# A nanobody against a DnaA N-terminal domain-containing protein

The starting design was a 126-residue nanobody directed at the DnaA N-terminal domain-containing protein of *Aliiruegeria lutimaris*. All structures and binding effects described here came from computation, not experiment.

Target sequence: MPAAGKVLPFPGNATATPPDLSSGDEWALASGLLFSMNPSLHASWLAPLKREKRVGDRLLLHAPTRFHATYVQTHLLDQILAALHRVDDSVGLVTVMHG

Starting design: QVQLQESGGGLVMTGGSLRLSCAVSGRTLDDLAIAWFRQAPGKEREFVSGMIASLDIKYSADSVKDRFTISRDKTKNTVYLQMNSLKPEDTAVYYCAARRRGRGPNYVNPDRYDYWGQGTQVTVSS

Residues are numbered sequentially along each chain, not by an antibody scheme. The binder's CDR2 laid Leu55, Ile57 and Tyr59 against a largely hydrophobic patch formed by target Leu21, Leu29, Leu33 and Arg86. In CDR3, Gly102 and Tyr107 made backbone hydrogen bonds with target Asp89 and Gly24, respectively. Tyr107 also met target Leu29 and bonded to the backbone of Val87.

## 1. G102L and R103S

Per the model, binding moved downward after G102L and R103S. Binder Gly102's backbone bond with target Asp89 disappeared, and leucine only skimmed target residues 85–89. Ser103 lost arginine's faint contact with Asp89. A new bond from binder Arg101 to the target's Arg86 backbone evidently did not compensate.

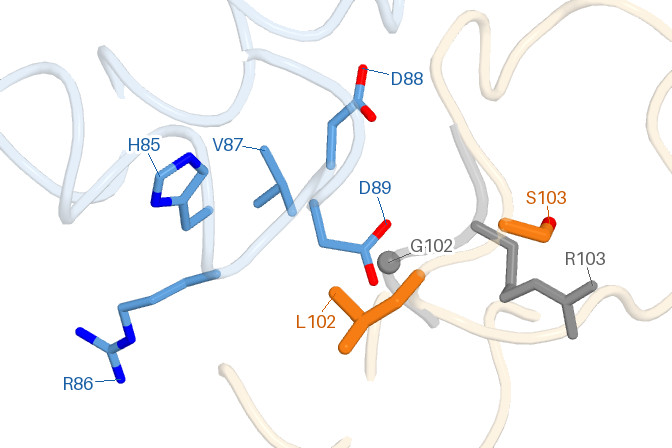
G102L and R103S beside target His85 to Asp89, with old side chains gray, new ones orange and target residues blue. In every panel, a dashed line is a polar contact in that particular model; some don't hold up in repeat predictions, and the text doesn't count them.

## 2. I57L and Y59W

In the computational screen, I57L and Y59W were predicted to strengthen binding. Binder Leu57 kept isoleucine's contacts with target Leu29 and Leu33 and also reached Gly32, while Trp59 covered Leu21 and Leu29 as tyrosine had. Differently placed branching and a broader ring may have fitted the patch more closely, though neither edit was tried alone. Both were carried forward.

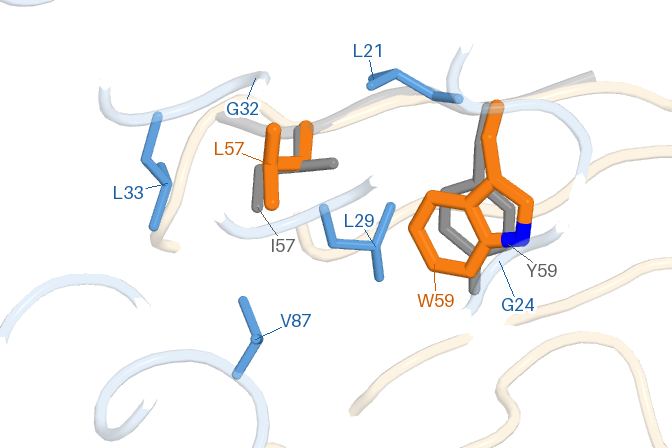
I57L and Y59W among target Leu21, Leu29, Gly32 and Leu33.

## 3. D114S

D114S left the modelled interaction essentially undisturbed. Neither aspartate nor serine at this CDR3 position held a lasting contact with the target, and the edit was not kept.

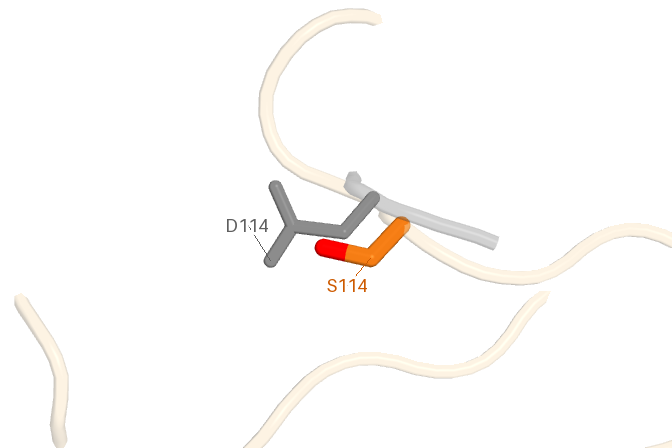
D114S, with no target residue near enough to be drawn.

## 4. L55S

Predicted binding fell sharply after L55S. Binder Leu55 had rested against target Leu33 and Arg86, and with serine the complex could not be placed reliably. A small polar side chain probably could not replace that nonpolar cover.

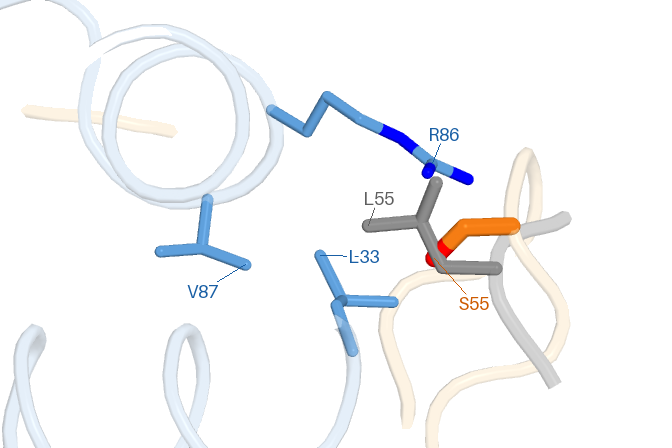
L55S near target Leu33, Arg86 and Val87.

## 5. L57P and V108P

L57P and V108P were predicted to weaken binding greatly. Binder Leu57 had lain over target Leu29, Gly32 and Leu33, and Val108 against Ser23, but the candidate yielded no dependable binding geometry. Proline restricts the backbone and lacks an amide hydrogen, so either edit could have distorted its loop.

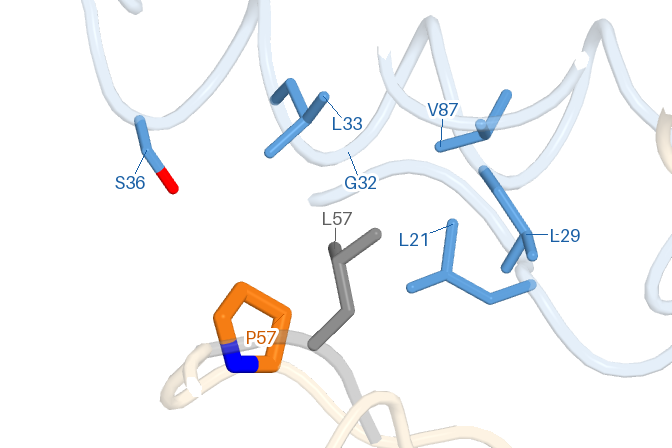
L57P near target Leu29, Gly32 and Leu33, with the variant laid onto the earlier design's pose.

## 6. N106R

N106R undermined the computed interaction. Binder Asn106 had grazed target Gly24 and Asp25, whereas arginine grazed only Gly24 and formed no salt bridge. Such marginal contacts did not explain the decline.

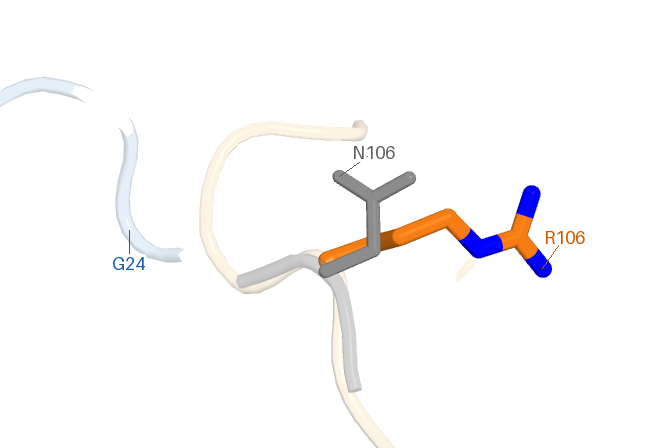
N106R beside target Gly24.

## 7. G102M

Modelled binding moved downward after G102M. Methionine leaned against target Asp89, but binder Gly102's backbone bond to that residue was lost. Side-chain contact seemed a poor exchange for the close approach that glycine allowed.

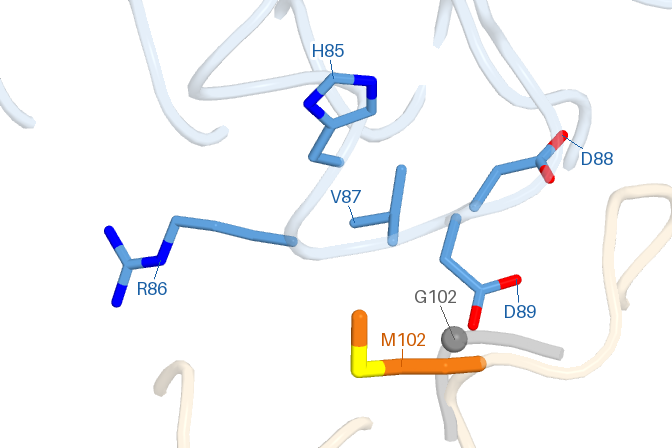
G102M alongside target His85 to Asp89.

## 8. L55R and L57Y

The screen predicted far weaker binding with L55R and L57Y. The binder's leucines had covered target Leu29, Gly32, Leu33 and Arg86, and without them no trustworthy pose emerged. A positive charge near Arg86 and a bulky ring against the helix were both plausible liabilities, which this candidate could not separate.

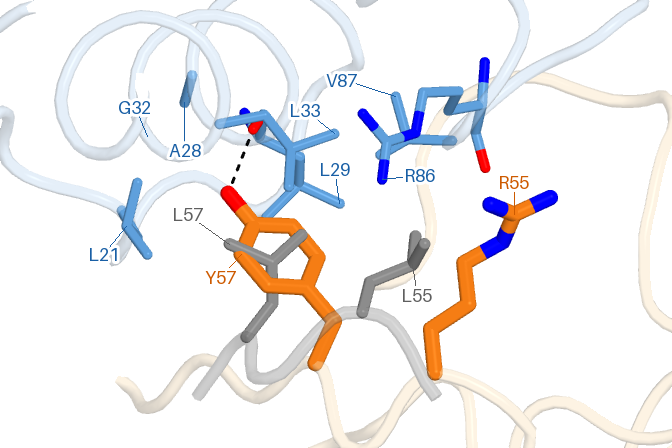
L55R and L57Y near target Leu29, Gly32, Leu33 and Arg86.

## 9. G102L and Y107L

G102L and Y107L severely undermined the predicted interaction. This time binder Leu102 retained the backbone bond with target Asp89 and touched Val87. Leu107 kept the Gly24 bond and Leu29 contact but lost tyrosine's packing and hydrogen bond with Val87, and binder Pro105 left target Asp88.

The loop appeared to have shifted, and new links from binder Arg101 to Asp89 and Gly104 to Asp88 did not rescue it. Preserving the backbone bond at 102 was thus not sufficient.

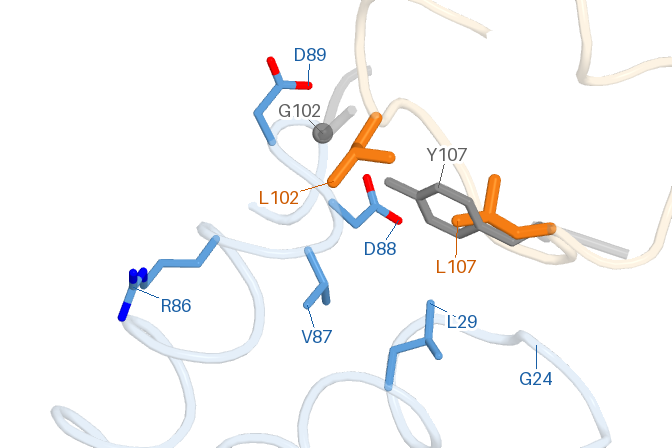
G102L and Y107L with target Gly24, Leu29 and Arg86 to Asp89.

## 10. V108N

Relative to the best design so far, computed binding moved upward after V108N. Binder Val108 had simply rested against target Ser23, whereas asparagine hydrogen-bonded to the backbone of Ser22 and Ser23. Binder Trp59 also gained contact with Ser22 and Gly24. An amide apparently suited the exposed backbone of this loop better than a hydrocarbon, and the edit was kept.

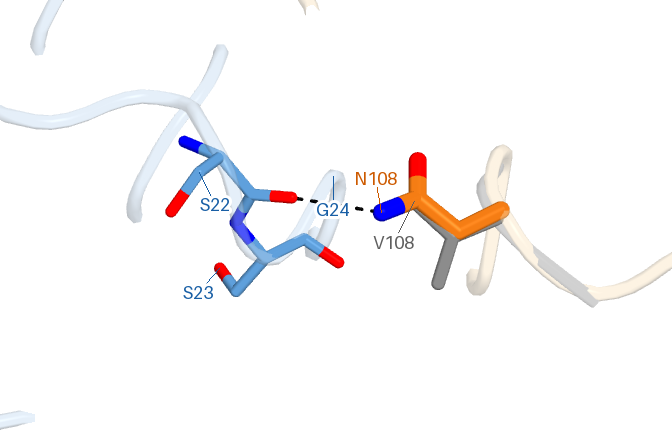
V108N beside target Ser22, Ser23 and Gly24.

## 11. R101K

R101K was predicted to strengthen binding. Binder Arg101 had brushed target Arg86, while lysine made no persistent contact. Withdrawing a positive group from another may have helped, but the contacts offered no firm explanation. Lys101 joined the best design so far.

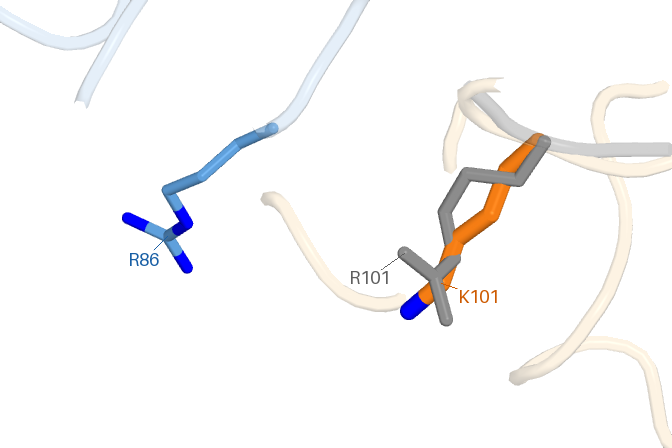
R101K near target Arg86.

## 12. R103L and Y107L

With R103L and Y107L, the modelled interaction was undermined. In the best design so far, binder Arg103 formed a salt bridge with target Asp89, which leucine could not reproduce. Leu107 again lost tyrosine's hold on target Val87. The binder's Gly102–Asp89, Pro105–Asp88 and Trp59–Ser22 contacts also vanished, suggesting a wider loosening that could not be assigned to one edit.

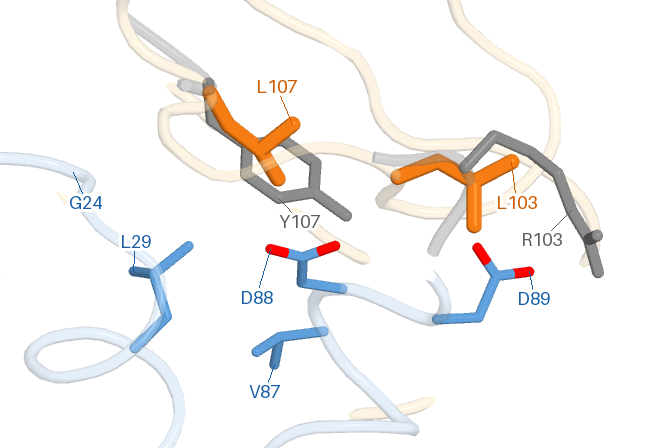
R103L and Y107L with target Gly24, Leu29, Val87, Asp88 and Asp89.

## 13. G104F and Y107Q

Per the model, binding dropped steeply after G104F and Y107Q. Binder Gly104's backbone had bonded to target Asp89, while phenylalanine merely skirted Asp88. Gln107 preserved tyrosine's hydrogen bonds and Leu29 contact but not its packing against Val87, and binder Trp59 lost target Ser22. Crowding at the glycine, loss of the tyrosine ring, or both could have been responsible.

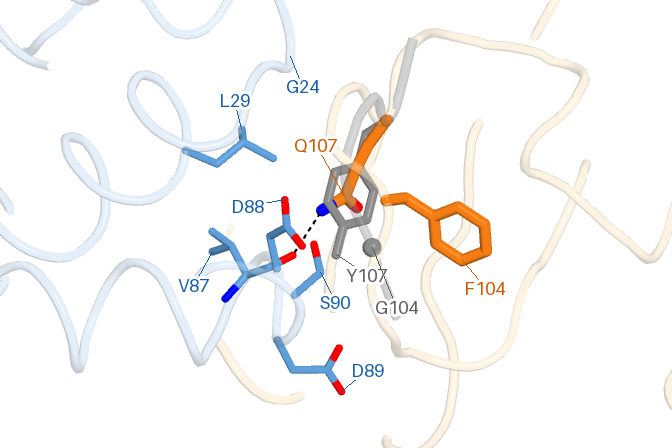
G104F and Y107Q with target Gly24, Leu29 and Val87 to Ser90.

## 14. N106K

N106K was predicted to leave binding about unchanged. Lysine, like the binder's asparagine, only grazed target Gly24, and it was not adopted. This suggested that positive charge alone had not caused the earlier decline with arginine.

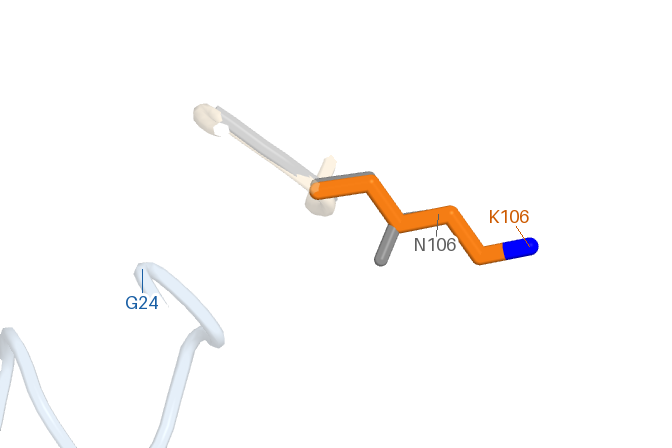
N106K beside target Gly24.

## 15. G102I

G102I undermined the computed interaction. Isoleucine made only glancing contact with target Arg86 and Val87, and both of target Asp89's links to binder residue 102 and Arg103 were lost. Every candidate with a side chain at 102 had fared worse, consistent with a loop that needed glycine's small size or flexibility.

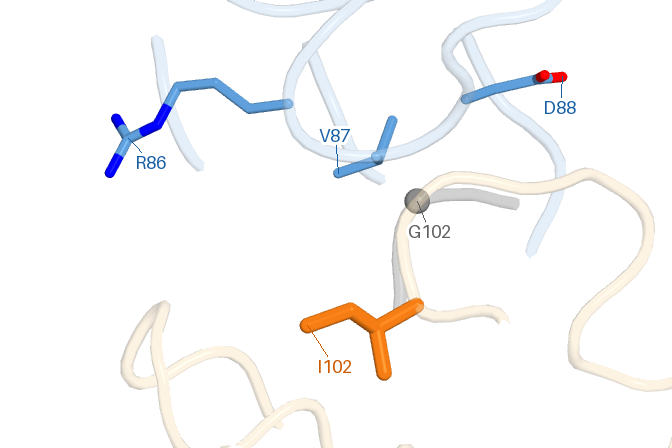
G102I near target Arg86, Val87 and Asp88.

## 16. L57Y

Modelled binding moved far downward after L57Y alone. Tyrosine kept leucine's contacts, added target Leu21 and Val87, and bonded to the backbone of Leu29 and Leu33. Binder Ile52 also reached Val87. However, binder Leu55 lost target Leu33 and Arg86, and Trp59 lost Ser22. The ring seemed to gain its contacts by displacing its neighbours.

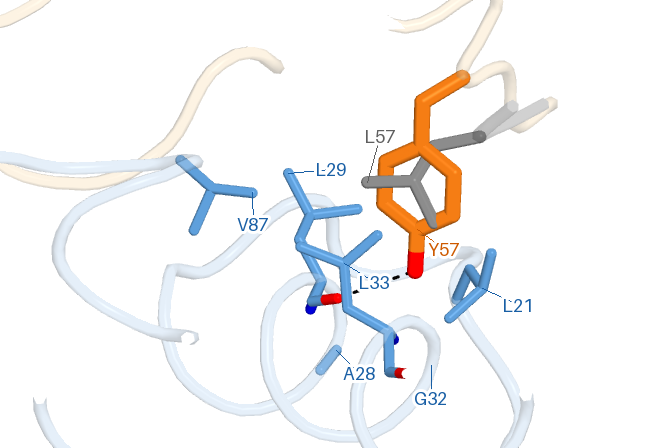
L57Y among target Leu21, Leu29, Gly32, Leu33 and Val87.

## 17. L57H

The screen predicted much weaker binding with L57H. Histidine retained leucine's contacts and bonded to the target's Leu29 backbone, while binder Ile52 reached Val87 and Gly104 bonded to Asp88. Yet the binder's Leu55–Leu33, Trp59–Ser22 and Arg103–Asp89 contacts were lost. As with tyrosine, a rigid ring bearing polar atoms appeared to unseat the surrounding interface.

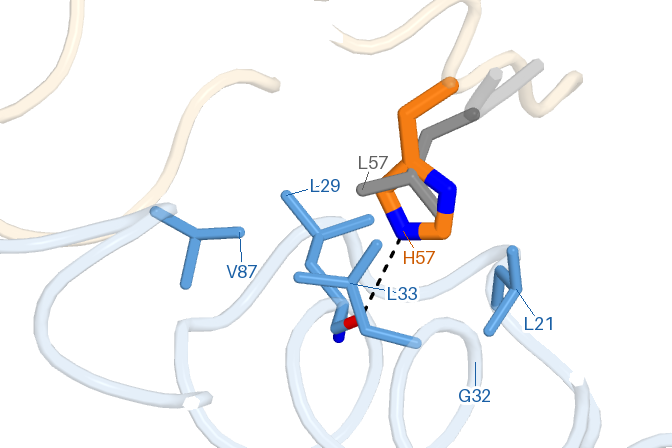
L57H among target Leu21, Leu29, Gly32, Leu33 and Val87.

## The final design and what the target wants

The best design overall was candidate 11, carrying I57L, Y59W, R101K and V108N. Its interface was modelled with confidence, and its predicted binding was far better than that of the start.

Final design: QVQLQESGGGLVMTGGSLRLSCAVSGRTLDDLAIAWFRQAPGKEREFVSGMIASLDLKWSADSVKDRFTISRDKTKNTVYLQMNSLKPEDTAVYYCAARRKGRGPNYNNPDRYDYWGQGTQVTVSS

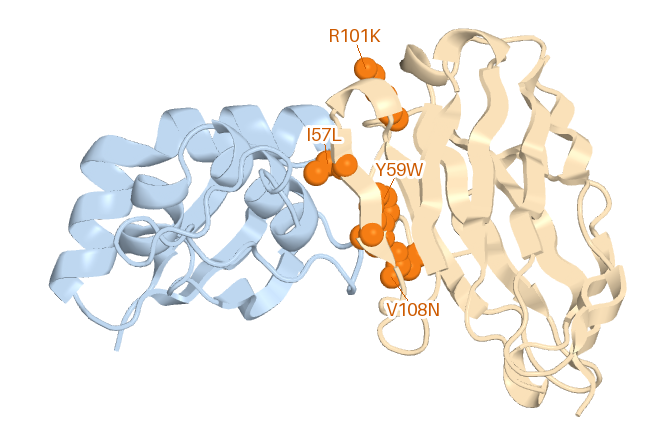
The final complex, with the target pale blue, the binder pale orange and side chains that differ from the start as orange spheres.

The predictions favored hydrophobic CDR2 side chains over the target's Leu21, Leu29, Gly32 and Leu33: leucines at binder positions 55 and 57, with tryptophan at 59. Serine at 55 and tyrosine or histidine at 57 were very costly, even where they added hydrogen bonds.

In CDR3, they favored glycine at 102, and probably 104, with Arg103 between them to engage target Asp89. Tyr107 spanned target Gly24, Leu29 and Val87, and every candidate replacing it fared worse, although always alongside another edit. Asparagine at 108 suited the target's Ser22–Ser23 backbone, and lysine was preferred to arginine at 101 for unclear reasons. The edits at 106 and 114 offered nothing.

Above all, the predictions argued against bulk in the glycine-rich stretch of CDR3, and against side chains that won contacts of their own at the expense of their neighbours'.